The target is a Peptidase S26 domain-containing protein from Photobacterium.

Target sequence: MTITTTSFEGVKTSFFKERIRKPIILGGILVLSISAFCNRYTIIPPTGSVPCISGLVFLLDRHDMNIHEGDLVTFLAKNTQLFANDTVFTKLVVGDAGDEVKVNRNSVSNAGKVWNTDITVAAQVLKMPLDKLSRTERIKENHLFAIGTLPGSYDSRFWGEVNIEEQVVGKTYVLI

Starting minibinder sequence: SRIEEVIREIEETQRKIEEVEDQIIEKLEEMQRNPAKMDRVFADPEFVRLSNLLDRYEERLEELQRELEELQA

Computed backbone of the complex, before any changes:
Amino acid sequence: MTITTTSFEGVKTSFFKERIRKPIILGGILVLSISAFCNRYTIIPPTGSVPCISGLVFLLDRHDMNIHEGDLVTFLAKNTQLFANDTVFTKLVVGDAGDEVKVNRNSVSNAGKVWNTDITVAAQVLKMPLDKLSRTERIKENHLFAIGTLPGSYDSRFWGEVNIEEQVVGKTYVLI
Amino acid sequence: SRIEEVIREIEETQRKIEEVEDQIIEKLEEMQRNPAKMDRVFADPEFVRLSNLLDRYEERLEELQRELEELQA
């Protein structure tokens, strides 16, 4: 009688622990997984902060600082003429360390790649002579030259290179 | 007198410049609340219109100031 009662309680206790532990462990893993995802990634919806780049939905990876020409970057802008310091921007990297980026009135080029974009209106509004804006710039170590490809972009052509260590929030990807 | 008329026009033009500058500041503050507009600030037709208007008033102010100097010479 005592052995049967102990066996019954032992089996029930083991079965109960397995039934309760599995949901608790799976729930804990799910919460930790969601928390890690939200801590690293941000989804930028179509009404978000990336209107100067083609695409609808973007993914920001806050832990990826390996950013090169052709990538999208999200960063805190500094020394802008129009807006507060640390304004958040997302732009296309058209040059990285050692590249020679050429800026003209209606284009930007690097190593044979050309982006057609006009800065005449921006130059007039900022009262910046096109002579000073039209330049060849060798990109510094740990710096990026980032522009928007849609008209009216406010970017590195006007406020200079982005310092990866000081300004970059992370690498950004087009999802849609 | 003509000098007095030019002085009045200078003061009125300065008042208009201040009004446009205040509108530009208000517009920029509005855009800072909307990241999409900040990214493409030079594509905002109202901002560009206000900037062009300010330039026109500043040019008029310079013309009036030159005229006043000529009249007082």

All structures and binding effects described here are computed predictions, not experimental measurements.

For the binder substitutions D39->L/F42->I, predicted binding is greatly weakened relative to the starting design, which remains the baseline. Originally, these loop residues form backbone hydrogen bonds with target K91, G152 and Y154, and the F42 ring lies among target L82, A122, V125 and L126. The variant cannot be placed reliably, and this pair alone does not show which substitution is responsible.

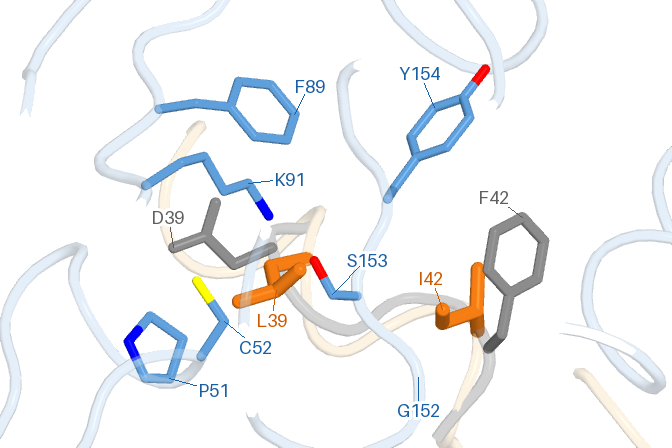
D39->L/F42->I is overlaid on the earlier pose, with old side chains in gray, new ones in orange and target residues, including P51, K91 and Y154, in blue. Here and below, any dashes link polar atoms that lie close in one sampled model; the description keeps to bonds found in a majority of the models.

M38->K likely favors complex formation and is carried forward. The lysine keeps this loop position's contacts with target F83 and T87, reaches F89 and hydrogen-bonds to the V88 backbone. Its long aliphatic stem plausibly stands in for methionine while its amine adds a polar anchor. Helix 1 may also contribute, since it gives up target F83 while binder I24 and L28 gain target V125.

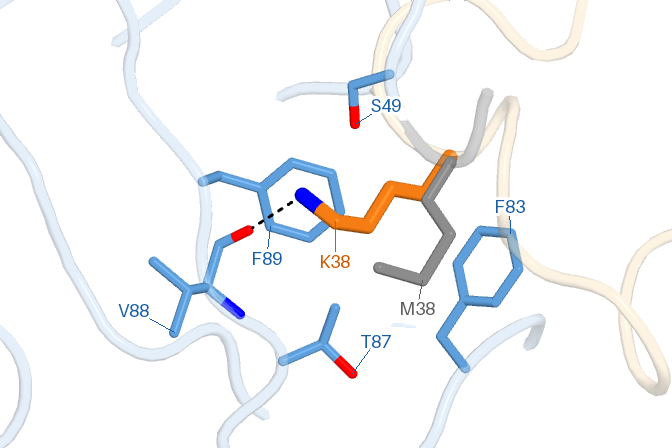
M38->K is shown beside target F83, T87, V88 and F89.

L28->F leaves the binder's predicted hold on the target far looser, and is discarded. In the baseline, this helix 1 leucine rests against target L82 and V125. The larger ring may not fit in these surroundings, but there is no dependable model of the complex to confirm it.

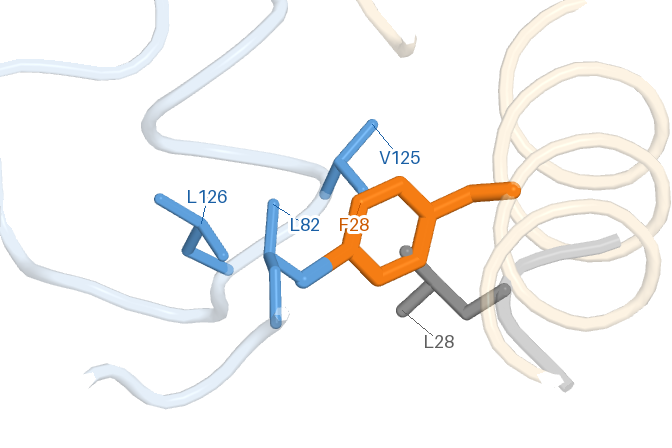
L28->F is shown with target L82, V125 and L126.

S51->V yields a binder expected to grip the target less firmly, so serine stays. From helix 2, serine touches target V121 and hydrogen-bonds to Q124, whereas valine contacts V125 instead. Loss of the hydroxyl is a plausible cause, though binder I24 and L28 also lose contact with target V125.

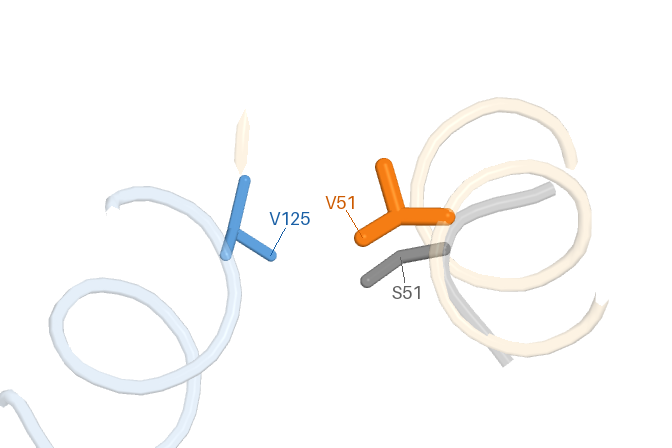
S51->V is shown near target V125, with the old binder overlaid on the new pose.

With D39->N, the modelled complex seems more loosely bound, and aspartate is retained. Asparagine preserves the backbone hydrogen bonds to target K91 and Y154, but trades the baseline's bond to target S49 for another to K91. A negative charge near that lysine may suit the site better than a neutral amide.

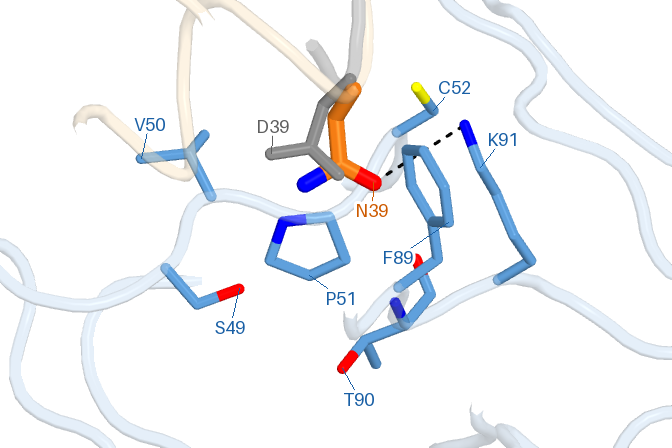
D39->N is shown among target S49, P51, C52 and K91.

A36->G produces roughly equivalent predicted binding and is not adopted. This loop alanine only grazes target G48, S49 and V50, and glycine still brushes G48 and S49, so the methyl group appears to contribute little.

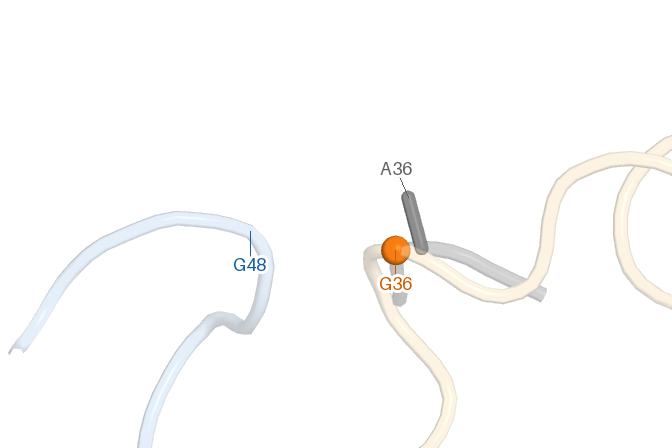
A36->G is shown next to target G48.

For V41->P/F47->A, predicted binding is improved, and both substitutions enter the baseline. In the loop, proline keeps contact with target L82 and Y154 but loses F83 and, having no amide hydrogen, the backbone bond to G152. In helix 2, alanine only skims target V125, against which phenylalanine had rested, while binder M31 now reaches that residue. Proline may stiffen the loop, or the smaller alanine may let helix 1 settle closer; their effects cannot be separated.

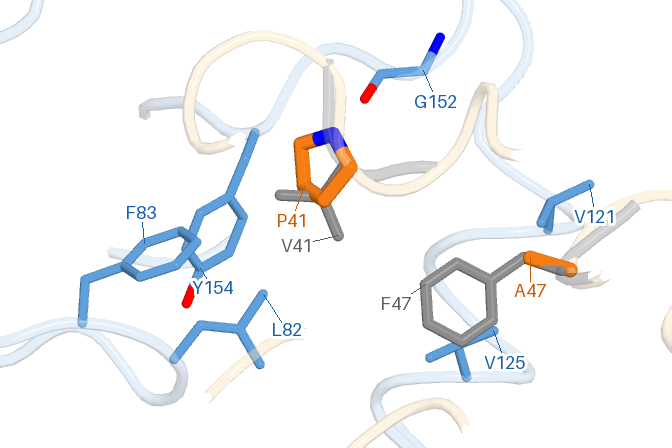
V41->P/F47->A is shown with target L82, F83, V125, G152 and Y154.

E11->Q likely leaves complex formation essentially unaffected, and the baseline stands. Neither residue makes a lasting contact with the target from this part of helix 1, consistent with the charge mattering little here.

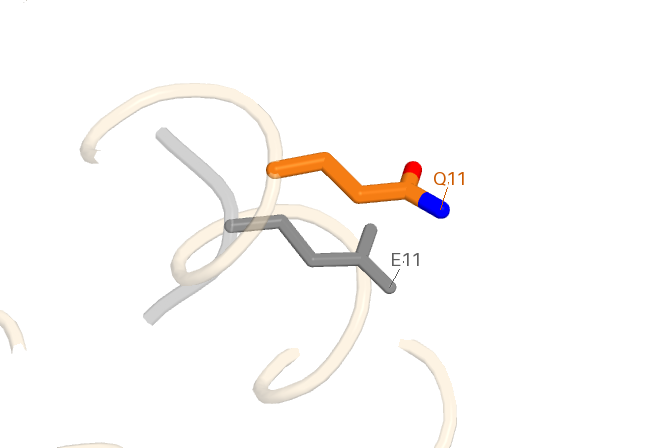
E11->Q is shown with no target residue near enough to draw.

D39->G leaves the computed hold on the target looser and is not kept. The backbone bonds to target K91 and Y154 survive, but the hydrogen bond to S49 and the packing against P51 and C52 disappear. Together with the asparagine result, this suggests that the aspartate side chain adds something that backbone pairing does not supply.

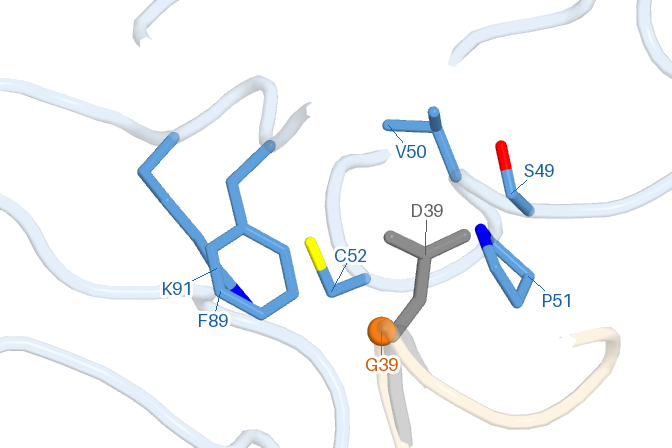
D39->G is shown beside target S49, P51, C52 and K91.

S51->Q yields a binder predicted to grip far less firmly, so serine again stays. Glutamine can form hydrogen bonds, yet the variant has no well-defined bound position. As valine also fared worse, the site beside target V121 and Q124 seems to call for a side chain that is both small and polar.

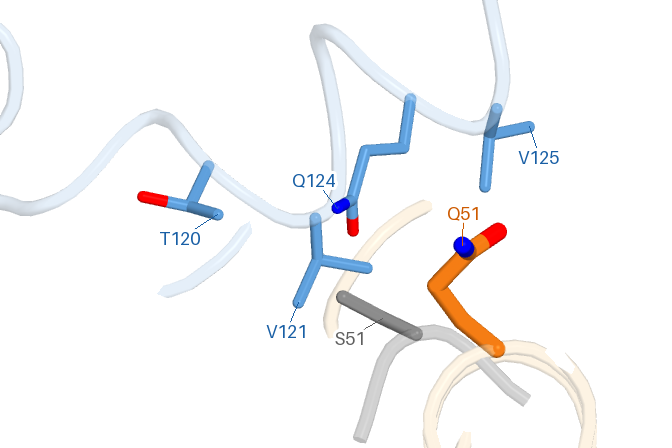
S51->Q is shown with target T120, V121, Q124 and V125.

With F42->L, the modelled complex seems much more loosely bound, and phenylalanine is retained. Its ring occupies a largely hydrophobic pocket formed by target L82, A122, V125, L126, G152 and Y154. No reliable arrangement emerges for leucine, which is nonpolar too but presumably lacks the size and flat surface to fill this space.

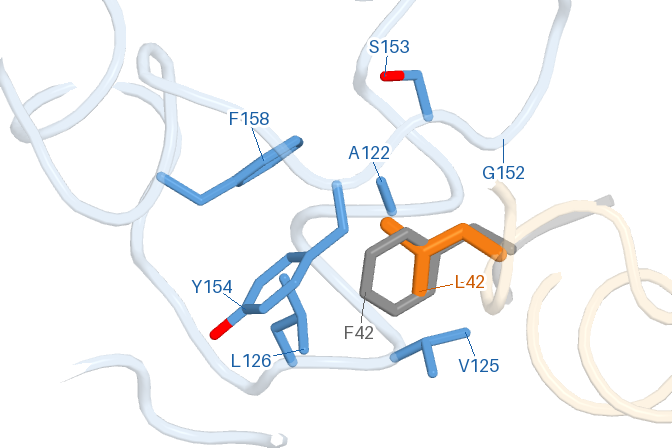
F42->L is shown among target A122, V125, L126 and Y154.

Q32->I/K38->I produces far looser predicted binding, leaving the baseline unchanged. Binder Q32, in helix 1, hydrogen-bonds to the backbone of target Q81 and leans on L82, whereas isoleucine hardly reaches either. At binder position 38, isoleucine retains target F83 and F89 but loses T87 and the bond to V88. Removing polar links to the target backbone probably explains the decline, although each substitution's share is unknown.

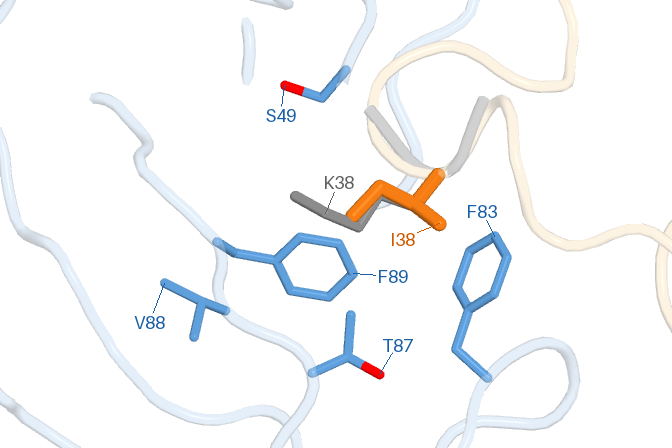
The K38->I substitution is shown with target F83, T87, V88 and F89.

For F42->I alone, predicted binding is greatly weakened, and the variant is dropped. It cannot be positioned with confidence, but isoleucine, like leucine, probably fails to replace the ring between target V125 and Y154. This substitution could therefore account for the earlier D39->L/F42->I result, leaving the effect of D39->L unresolved.

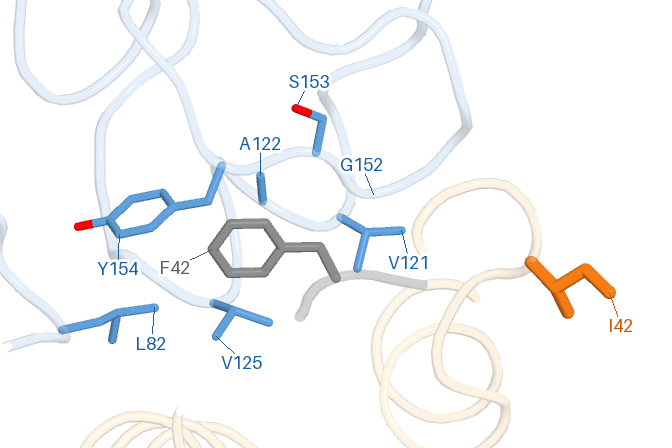
F42->I is overlaid on the earlier pose near target L82, A122, V125 and Y154.

L28->F, made on the current baseline, likely favors complex formation and is carried forward. The ring keeps leucine's contacts with target L82 and V125 and extends to Q81 and L126. Binder F42 also gains target V121, while binder P41 loses target L82. The same substitution was strongly unfavorable before, and the two backgrounds differ only by V41->P/F47->A. One reading is that removing binder F47, which also lay against target V125, makes room for a ring from helix 1, though the proline may play a part.

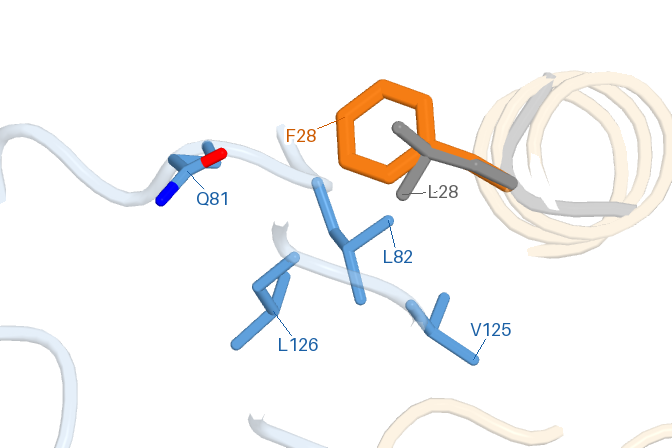
L28->F is shown beside target Q81, L82, V125 and L126.

F28->V/R40->W leaves the predicted hold far looser and is rejected. In the baseline, the loop residue R40 runs along target V50, P51, C52 and L150 to G152, hydrogen-bonding to the P151 backbone. Tryptophan may be too rigid and bulky to follow that path, and valine too short to replace the F28 ring. Without a trustworthy structure, neither explanation can be singled out.

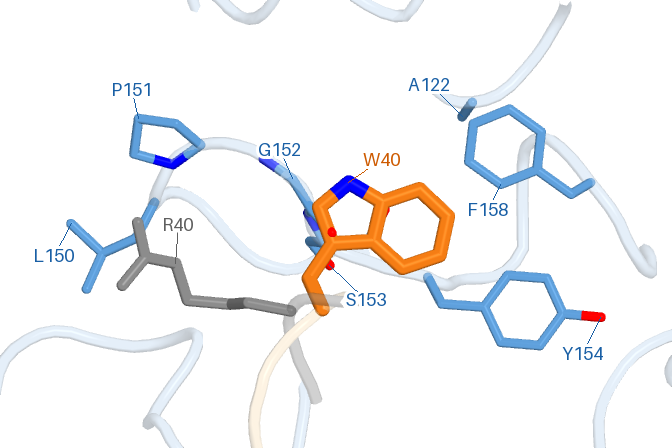
The R40->W substitution is overlaid on the earlier pose near target L150, P151, G152 and Y154.

S51->N/D55->L yields a binder expected to grip much less firmly, and the baseline is kept. Both original helix 2 residues hydrogen-bond to target Q124. The leucine side chain cannot do so, and asparagine may be too large for the serine site, but the variant has no clear binding geometry and the two effects remain entangled.

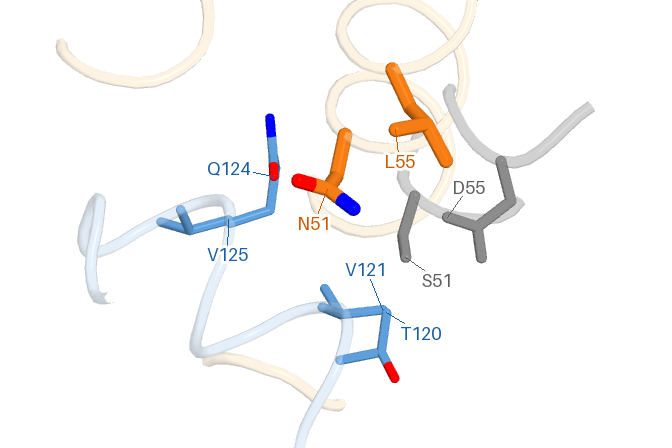
S51->N/D55->L is shown with target T120, V121, Q124 and V125.

The best design overall carries L28->F/M38->K/V41->P/F47->A. It is predicted to bind far better than the starting design, with a confidently modelled interface.

Final sequence: SRIEEVIREIEETQRKIEEVEDQIIEKFEEMQRNPAKKDRPFADPEAVRLSNLLDRYEERLEELQRELEELQA

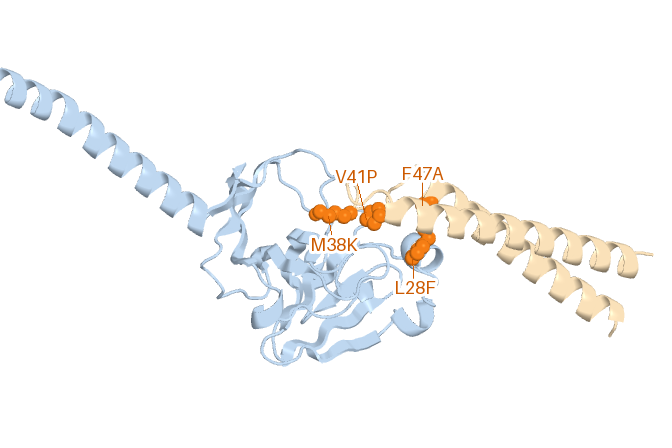
The final complex is shown with the target in pale blue, the binder in pale orange and side chains that differ from the start as orange spheres.

The predictions favor a binder that covers the target's hydrophobic surface around L82, V125 and L126 with aromatic rings and surrounds them with hydrogen bonds. The binder loop carries much of this interface. It is best served by phenylalanine at 42, aspartate at 39 near target S49 and K91, and lysine at 38 reaching the target V88 backbone, with arginine retained at 40. In helix 1, Q32 supplies a link to the target backbone, and phenylalanine at 28 is favored only in the background containing P41 and A47. In helix 2, the small, polar S51 joins D55 in engaging target Q124. Binder positions 11 and 36 tolerate the substitutions tried.

The predictions argue against leucine or isoleucine at binder position 42, larger side chains at 51, loss of the carboxylate at 39, and a ring at 28 while V41 and F47 remain. They also disfavor isoleucines at 32 and 38 together, and valine at 28 combined with tryptophan at 40.